# Redesigning a minibinder against a cupin domain

Our target is a cupin type-2 domain-containing protein from Alphaproteobacteria.

Target sequence: MIKHFPEVQADPGVTRQVLSDSPDLMVVAFRFQAEGAEGKLHKHPHVQSTYVESGHFVFSVDGKSFEVSPGESFVIPSNAVHGCKCLEPGILIDTFAPRRDDFLMSNP

Starting binder: GYADYLPDYARDPEGFREFILEEMERRGGSDRDFRIVEWLIEQMIRMLENGEDFDEEIRINYARDALDILESVR

The two are predicted to dock like this:
């Protein structure tokens, strides 16, 4: 069954939308609307895999920076400090394990 | 080379910003290179202004990455 979740405002110029979930994992689309929009530096215990669906970004993971292009993917380990800056508008598909319960509670 | 000065750059990101952007302009760095370097330095500045936890070692890594970009410009 396809479950439909709302698109929610995240950081300035960035929205997020849960695409699917179970207790063990969650897939989320982060849509960056303009060059210069940032995914703010933060950390969480969830392991994250990020796939670049479109656009172009620079990421930092524990202070190591790298550019990513469509079709590329990488893992952010548990509690690694990470963030990004949008260089060309696009979409990141993030998978979290376990599920980000906070994305379910903050918006119905 | 520049690696010996990484802790100094991490402690003075504003001075580092002036230095590295002048060098990148002199070497003809691309617009993309400038945007990435600016973002790295902005993170260093924000960390100092917000007062920590992502401490000096992460700022050193940002400075190292910015210098790596500079060295990749010719």
């Amino acid at each position: 069954m396809i479950k439909h979740f709302p698109e929610v405002q995240a950081d300035p110029g960035v929205t997020r939308q849960v695409l699917s979930d179970s207790p063990d994992l969650m897939v989320v689309a982060f849509r960056f609307q303009a060059e210069g929009a940032e995914g703010k530096l933060h950390k969480h215990p969830h392991v994250q895999s990020t796939y670049v669906e479109s656009g172009h970004f620079v990421f930092s993971v524990d202070g190591k920076s790298f550019e990513v292009s469509p079709g590329e993917s990488f893992v952010i380990p548990s509690n690694a400090v990470h963030g990004c800056k949008c260089l060309e508008p696009g979409i990141l598909i993030d998978t979290f394990a376990p599920r980000r319960d906070d994305f379910l509670m903050s918006n119905p | 080379g520049y690696a010996d000065y990484l802790p100094d750059y991490a402690r003075d990101p504003e001075g580092f910003r002036e230095f590295i952007l002048e060098e990148m302009e002199r070497r003809g760095g691309s617009d993309r290179d400038f945007r990435i370097v600016e973002w790295l330095i902005e993170q260093m500045i924000r960390m100092l202004e917000n007062g920590e936890d992502f401490d000096e070692e992460i700022r050193i890594n940002y400075a190292r990455d910015a210098l790596d970009i500079l060295e990749s410009v010719r």

Every structure and every change in binding we discuss is a prediction, not a measurement.

## E42Q

We begin by removing the charge from Glu42, in the binder's third helix. The model cannot place the starting design reliably, so this residue has no contacts we can trust. The mutant is about as likely to bind, by the model. Its placement is still uncertain, and the starting design remains our template.

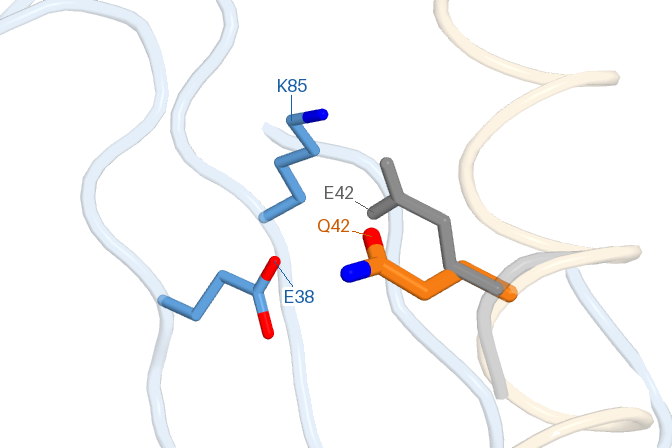
E42Q near target Glu38 and Lys85, with the old side chain gray, the new one orange and target residues blue. Dashes in these pictures mark polar contacts in a single prediction; the text goes by what most predictions agree on, which may be fewer bonds.

## R32Q, W39M and R46N

Next, helix 3 gives up two positive charges and a large ring, none with a known partner. This mutant underperforms in silico. With no dependable pose, we cannot say why.

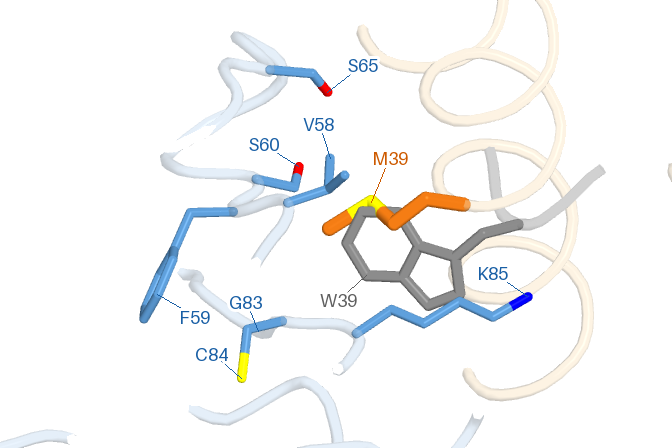
W39M with target Val58, Phe59, Ser60, Ser65 and Gly83 to Lys85.

## I36F, Q43L, F54Y and D65F

These substitutions span helix 3, the following loop and helix 4, mostly adding hydrophobic surface where contacts are unknown. Together they are computed to be unfavorable, and the binder still finds no definite site.

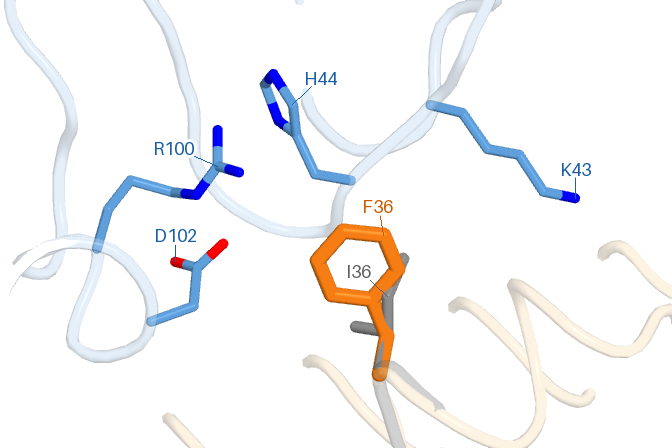
I36F with target Lys43, His44, Arg100 and Asp102, the old binder overlaid on the new pose.

## N61D

Now Asn61 in helix 4, also without an established partner, becomes acidic. The model finds this mutant less likely to bind. Its position is too uncertain to supply an explanation.

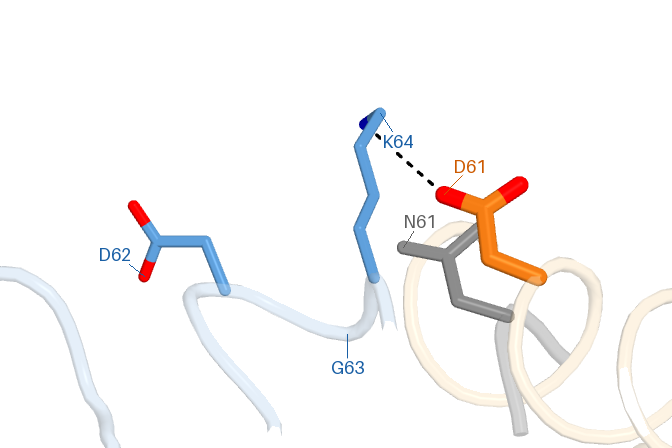
N61D beside target Asp62, Gly63 and Lys64.

## E42K

What if we reverse the charge of binder Glu42? In silico, performance is essentially unchanged. Neither this nor glutamine settles the pose, so we keep the template.

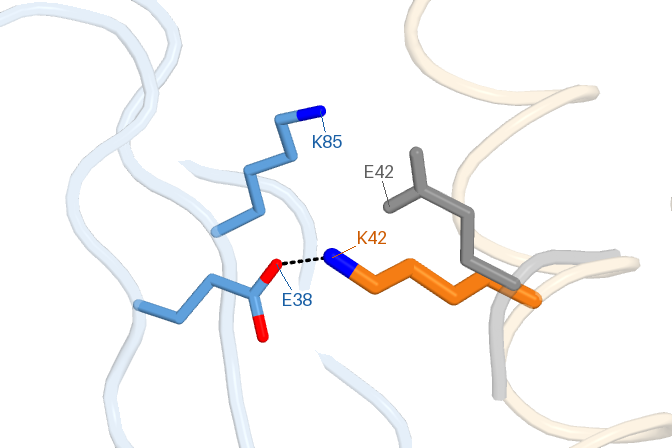
E42K near target Glu38 and Lys85.

## I36V

Here Ile36 in helix 3, its contacts unknown, loses a methylene group. The substitution is computed to be roughly neutral. Docking stays ambiguous, and we retain isoleucine.

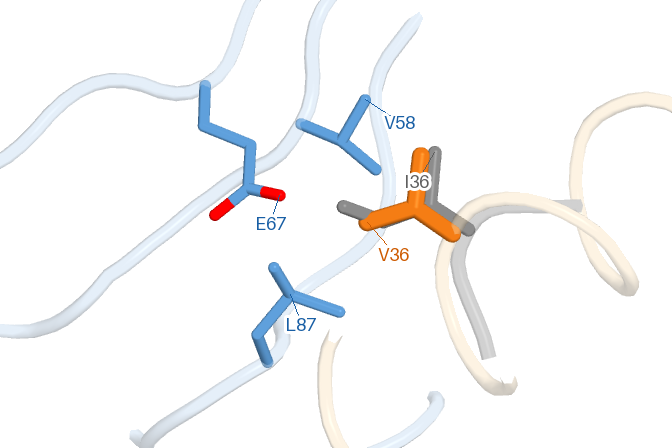
I36V with target Val58, Glu67 and Leu87.

## R32K, R46N, F54M and Y62R

This mutant replaces two arginines in helix 3 and aromatic rings in the loop and helix 4, again without known contacts. It underperforms in silico, and no reliable structure tells us which substitution matters.

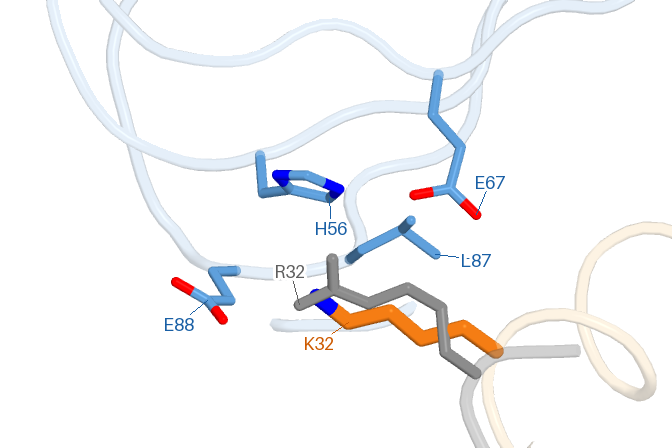
R32K with target His56, Glu67, Leu87 and Glu88.

## D65S

Asp65 in helix 4, with no assigned partner, becomes a small, neutral serine. This is predicted to stabilize the complex greatly, and the mutant becomes our template.

We now have a credible pose, with binder Ser65 hydrogen bonding to the backbone of target Gly63 and Ser65. A compact, uncharged hydroxyl probably lets the helix sit close against this stretch of backbone.

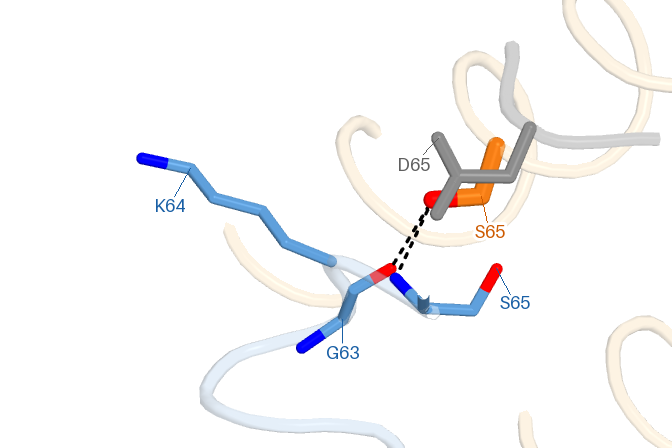
D65S beside target Gly63, Lys64 and Ser65.

## R32E, W39F and L40K

All three sit in helix 3. Arg32 forms salt bridges with target Glu67 and Glu88 and a hydrogen bond to His56. Trp39 lies across the target's strands at Val58 to Ser60 and Gly83 to Lys85, while Leu40 touches target Ser65.

By the model, the mutant is far less likely to bind, and the defined pose disappears. Charge repulsion, a smaller ring and a newly charged contact could each contribute.

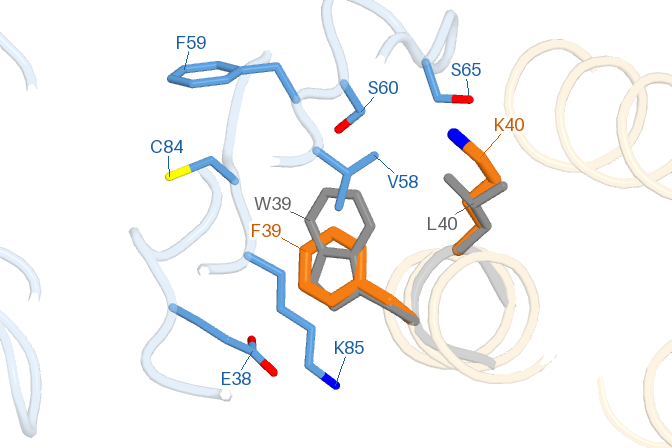
W39F and L40K overlaid on the earlier pose, with target Glu38, Val58 to Ser60, Ser65, Cys84 and Lys85.

## R35T

Binder Arg35, in helix 3, makes a salt bridge with target Glu35. Replacing it with threonine is computed to be favorable, and we carry it forward.

Thr35 only grazes target Lys85 and Leu87, but binder Arg32 now rests against Leu87. Perhaps the shorter side chain lets its neighbor settle in, outweighing the lost salt bridge.

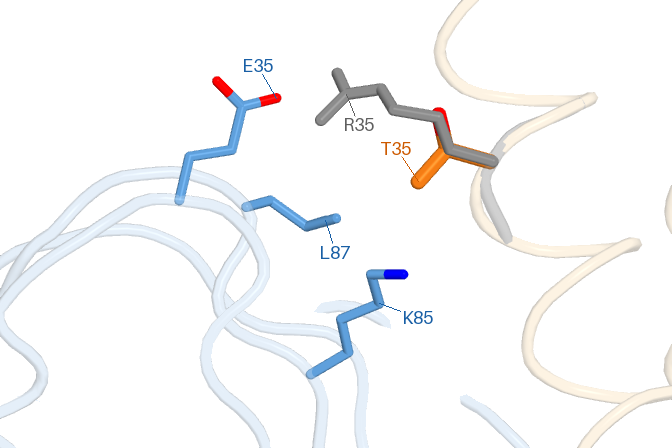
R35T with target Glu35, Lys85 and Leu87.

## I36V, L40M, N61F and Y62G

In helix 3, Ile36 meets target Val58 and Glu67, and Leu40 meets target Ser65. In helix 4, Asn61 hydrogen bonds to the backbone of target Asp62, and Tyr62 to target Ser60 and the Gly63 backbone.

The combination is predicted to destabilize the complex severely, leaving no trustworthy pose. Glycine removes a ring and tends to weaken helices, while phenylalanine lacks asparagine's bonding amide, but neither effect is isolated.

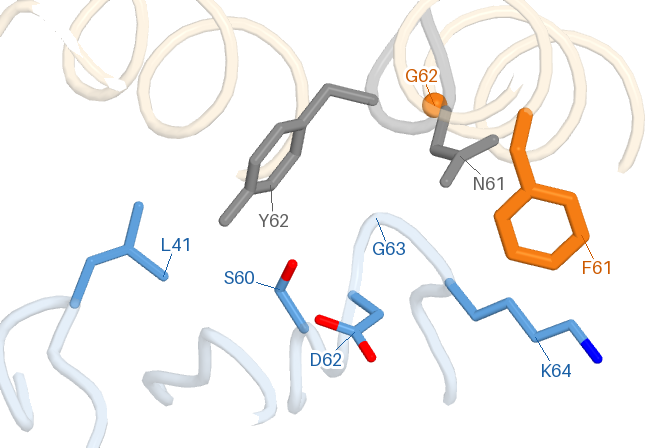
N61F and Y62G with target Leu41, Ser60 and Asp62 to Lys64.

## R32E, M47L, F54E and S65D

Besides salt-bridging Arg32 and backbone-bonding Ser65, this mutant changes binder Met47 and Phe54. Both touch target Leu41, and Phe54 also reaches Lys43 and Val81. It underperforms badly in silico.

Glu32 keeps the bond to target His56 but faces the like charge of Glu67. Leu47 and Glu54 have no lasting contacts, and binder Ile58 loses target Asp62 and Val81. Asp65 gains a salt bridge to target Lys64 but loses the Gly63 bond. Repulsion and lost packing plausibly outweigh that gain.

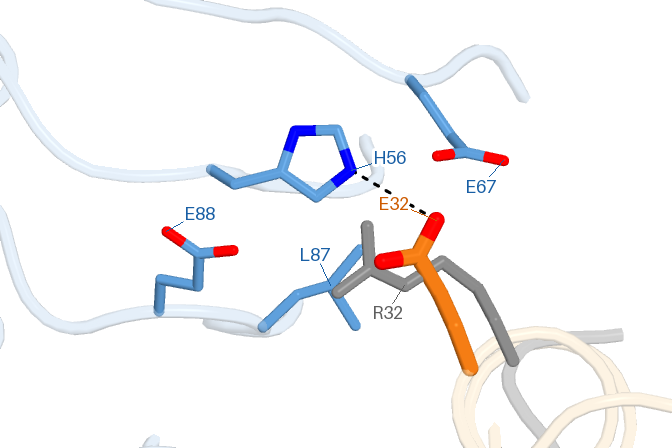
R32E with target His56, Glu67, Leu87 and Glu88.

## A3Y, L21M, Y62F and S65N

Ala3 and Leu21, in helices 1 and 2, make no steady target contact. Binder Tyr62 and Ser65 both bond to the backbone of target Gly63, and Tyr62 also to Ser60. This set is computed to be unfavorable.

Tyr3 and Met21 stay off the interface. Phe62 reaches target Leu41 but loses both hydrogen bonds. Asn65 keeps serine's bonds and presses against target Lys64 and Ser65, while binder Asn61 loses Lys64. The larger amide may crowd this spot.

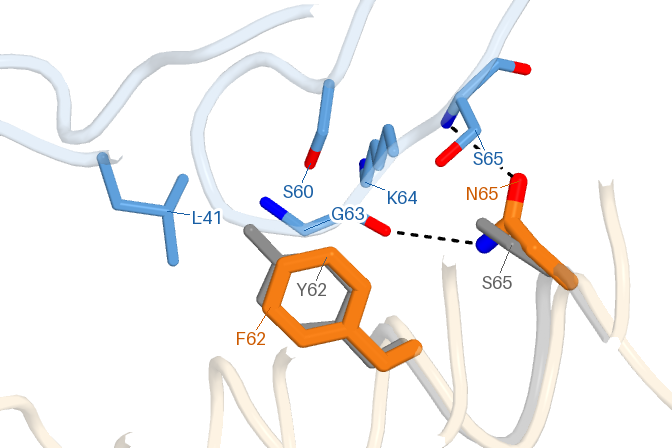
Y62F and S65N with target Leu41, Ser60 and Gly63 to Ser65.

## A3Y, P7E and Y62F

Again Tyr62 loses the hydroxyl that bonds to target Ser60, now alongside substitutions at Ala3 and Pro7 in helix 1, neither in steady contact. The mutant outperforms the template in silico and replaces it.

Tyr3 and Glu7 remain clear of the target, and binder Leu40 eases off target Ser65. Phe62 adds target Leu41 while keeping its backbone bond to Gly63. That hydrophobic contact may help, though the credit is shared. The previous setback thus probably involves S65N or L21M, unless P7E makes the difference.

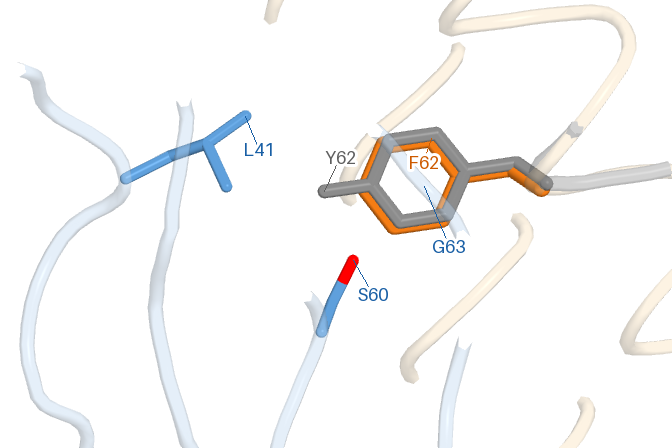
Y62F with target Leu41, Ser60 and Gly63.

## W39Q, I58R and S65H

Binder Trp39 covers the target's strands, Ile58 in helix 4 leans on target Asp62 and Val81, and Ser65 holds the target backbone. With all three replaced, the model finds binding much less likely and can no longer place the binder. Two hydrophobic contacts turning polar and added bulk at position 65 are all plausible causes.

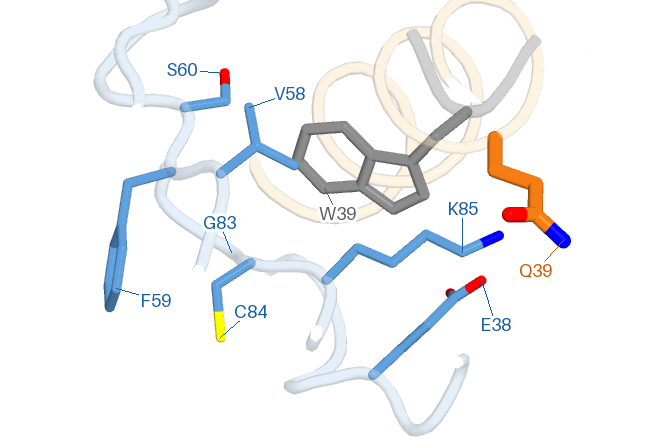
W39Q overlaid on the earlier pose, with target Glu38, Val58 to Ser60 and Gly83 to Lys85.

## R32F

Binder Arg32 engages target His56, Glu67, Glu88 and Leu87. Putting phenylalanine there is predicted to destabilize the complex.

The ring lies against target Glu67 and Leu87, but the salt bridges and hydrogen bond vanish, and binder Ile36 loses target Val58. This lone substitution suggests that packing cannot replace arginine's polar interactions at this acidic patch.

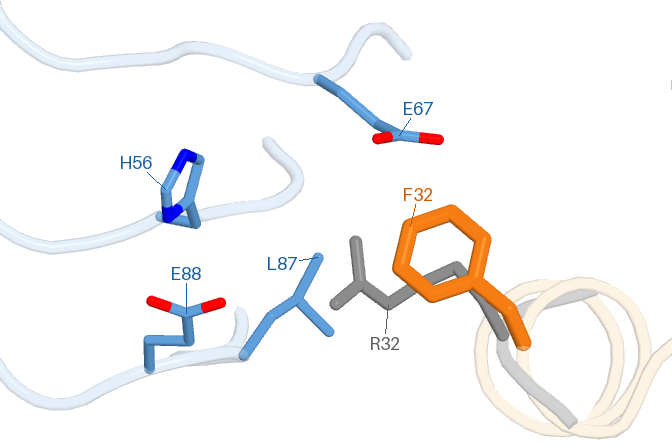
R32F with target His56, Glu67, Leu87 and Glu88.

## G29A, D31R, L40I and E49A

Gly29 in a binder loop, and Asp31 and Glu49 in helix 3, have no steady partners, while Leu40 just brushes target Ser65. The mutant is more likely to bind, by the model, and we keep all four substitutions.

Ile40 and binder Ser65 now both fit against target Ser65, although binder Asp33 approaches the like-charged target Glu67. The other three new residues stay out of contact. Snugger packing or a less negative binder could explain the gain.

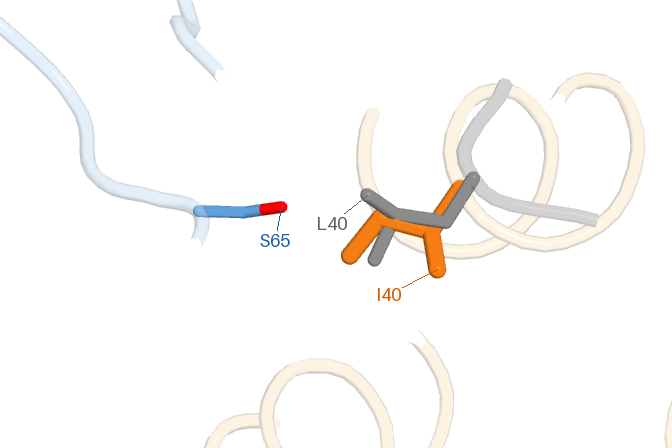
L40I beside target Ser65.

## What this target wants

That last mutant is our best design, predicted to be far more likely to bind than the start. It carries A3Y, P7E, G29A, D31R, R35T, L40I, E49A, Y62F and D65S.

Final binder: GYYDYLEDYARDPEGFREFILEEMERRGASRRDFTIVEWIIEQMIRMLANGEDFDEEIRINFARSALDILESVR

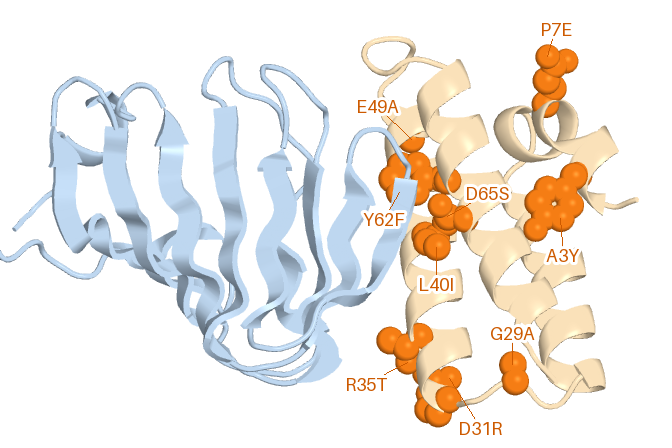
The final complex, with the target pale blue, the binder pale orange and side chains that differ from the start as orange spheres.

The predictions favor an interface built on binder helices 3 and 4. The clearest preferences are a small, neutral serine at 65 against the target backbone, arginine at 32 facing target Glu67 and Glu88, and threonine over arginine at 35.

With less certainty, since their effects are never isolated in a reliable pose, they favor Trp39 across the target's strands, flanked by Ile36 and Ile40. Hydrophobic Met47, Ile58 and Phe62 cover target Leu41 and Val81, Asn61 bonds to the backbone of target Asp62, and Arg46 pairs with target Glu38.

The models argue against acidic or aromatic residues at 32 and, more tentatively, against enlarging 65, shrinking the rings at 39 and 62, or putting charges into hydrophobic contacts. A salt bridge alone is no guarantee of better predicted binding.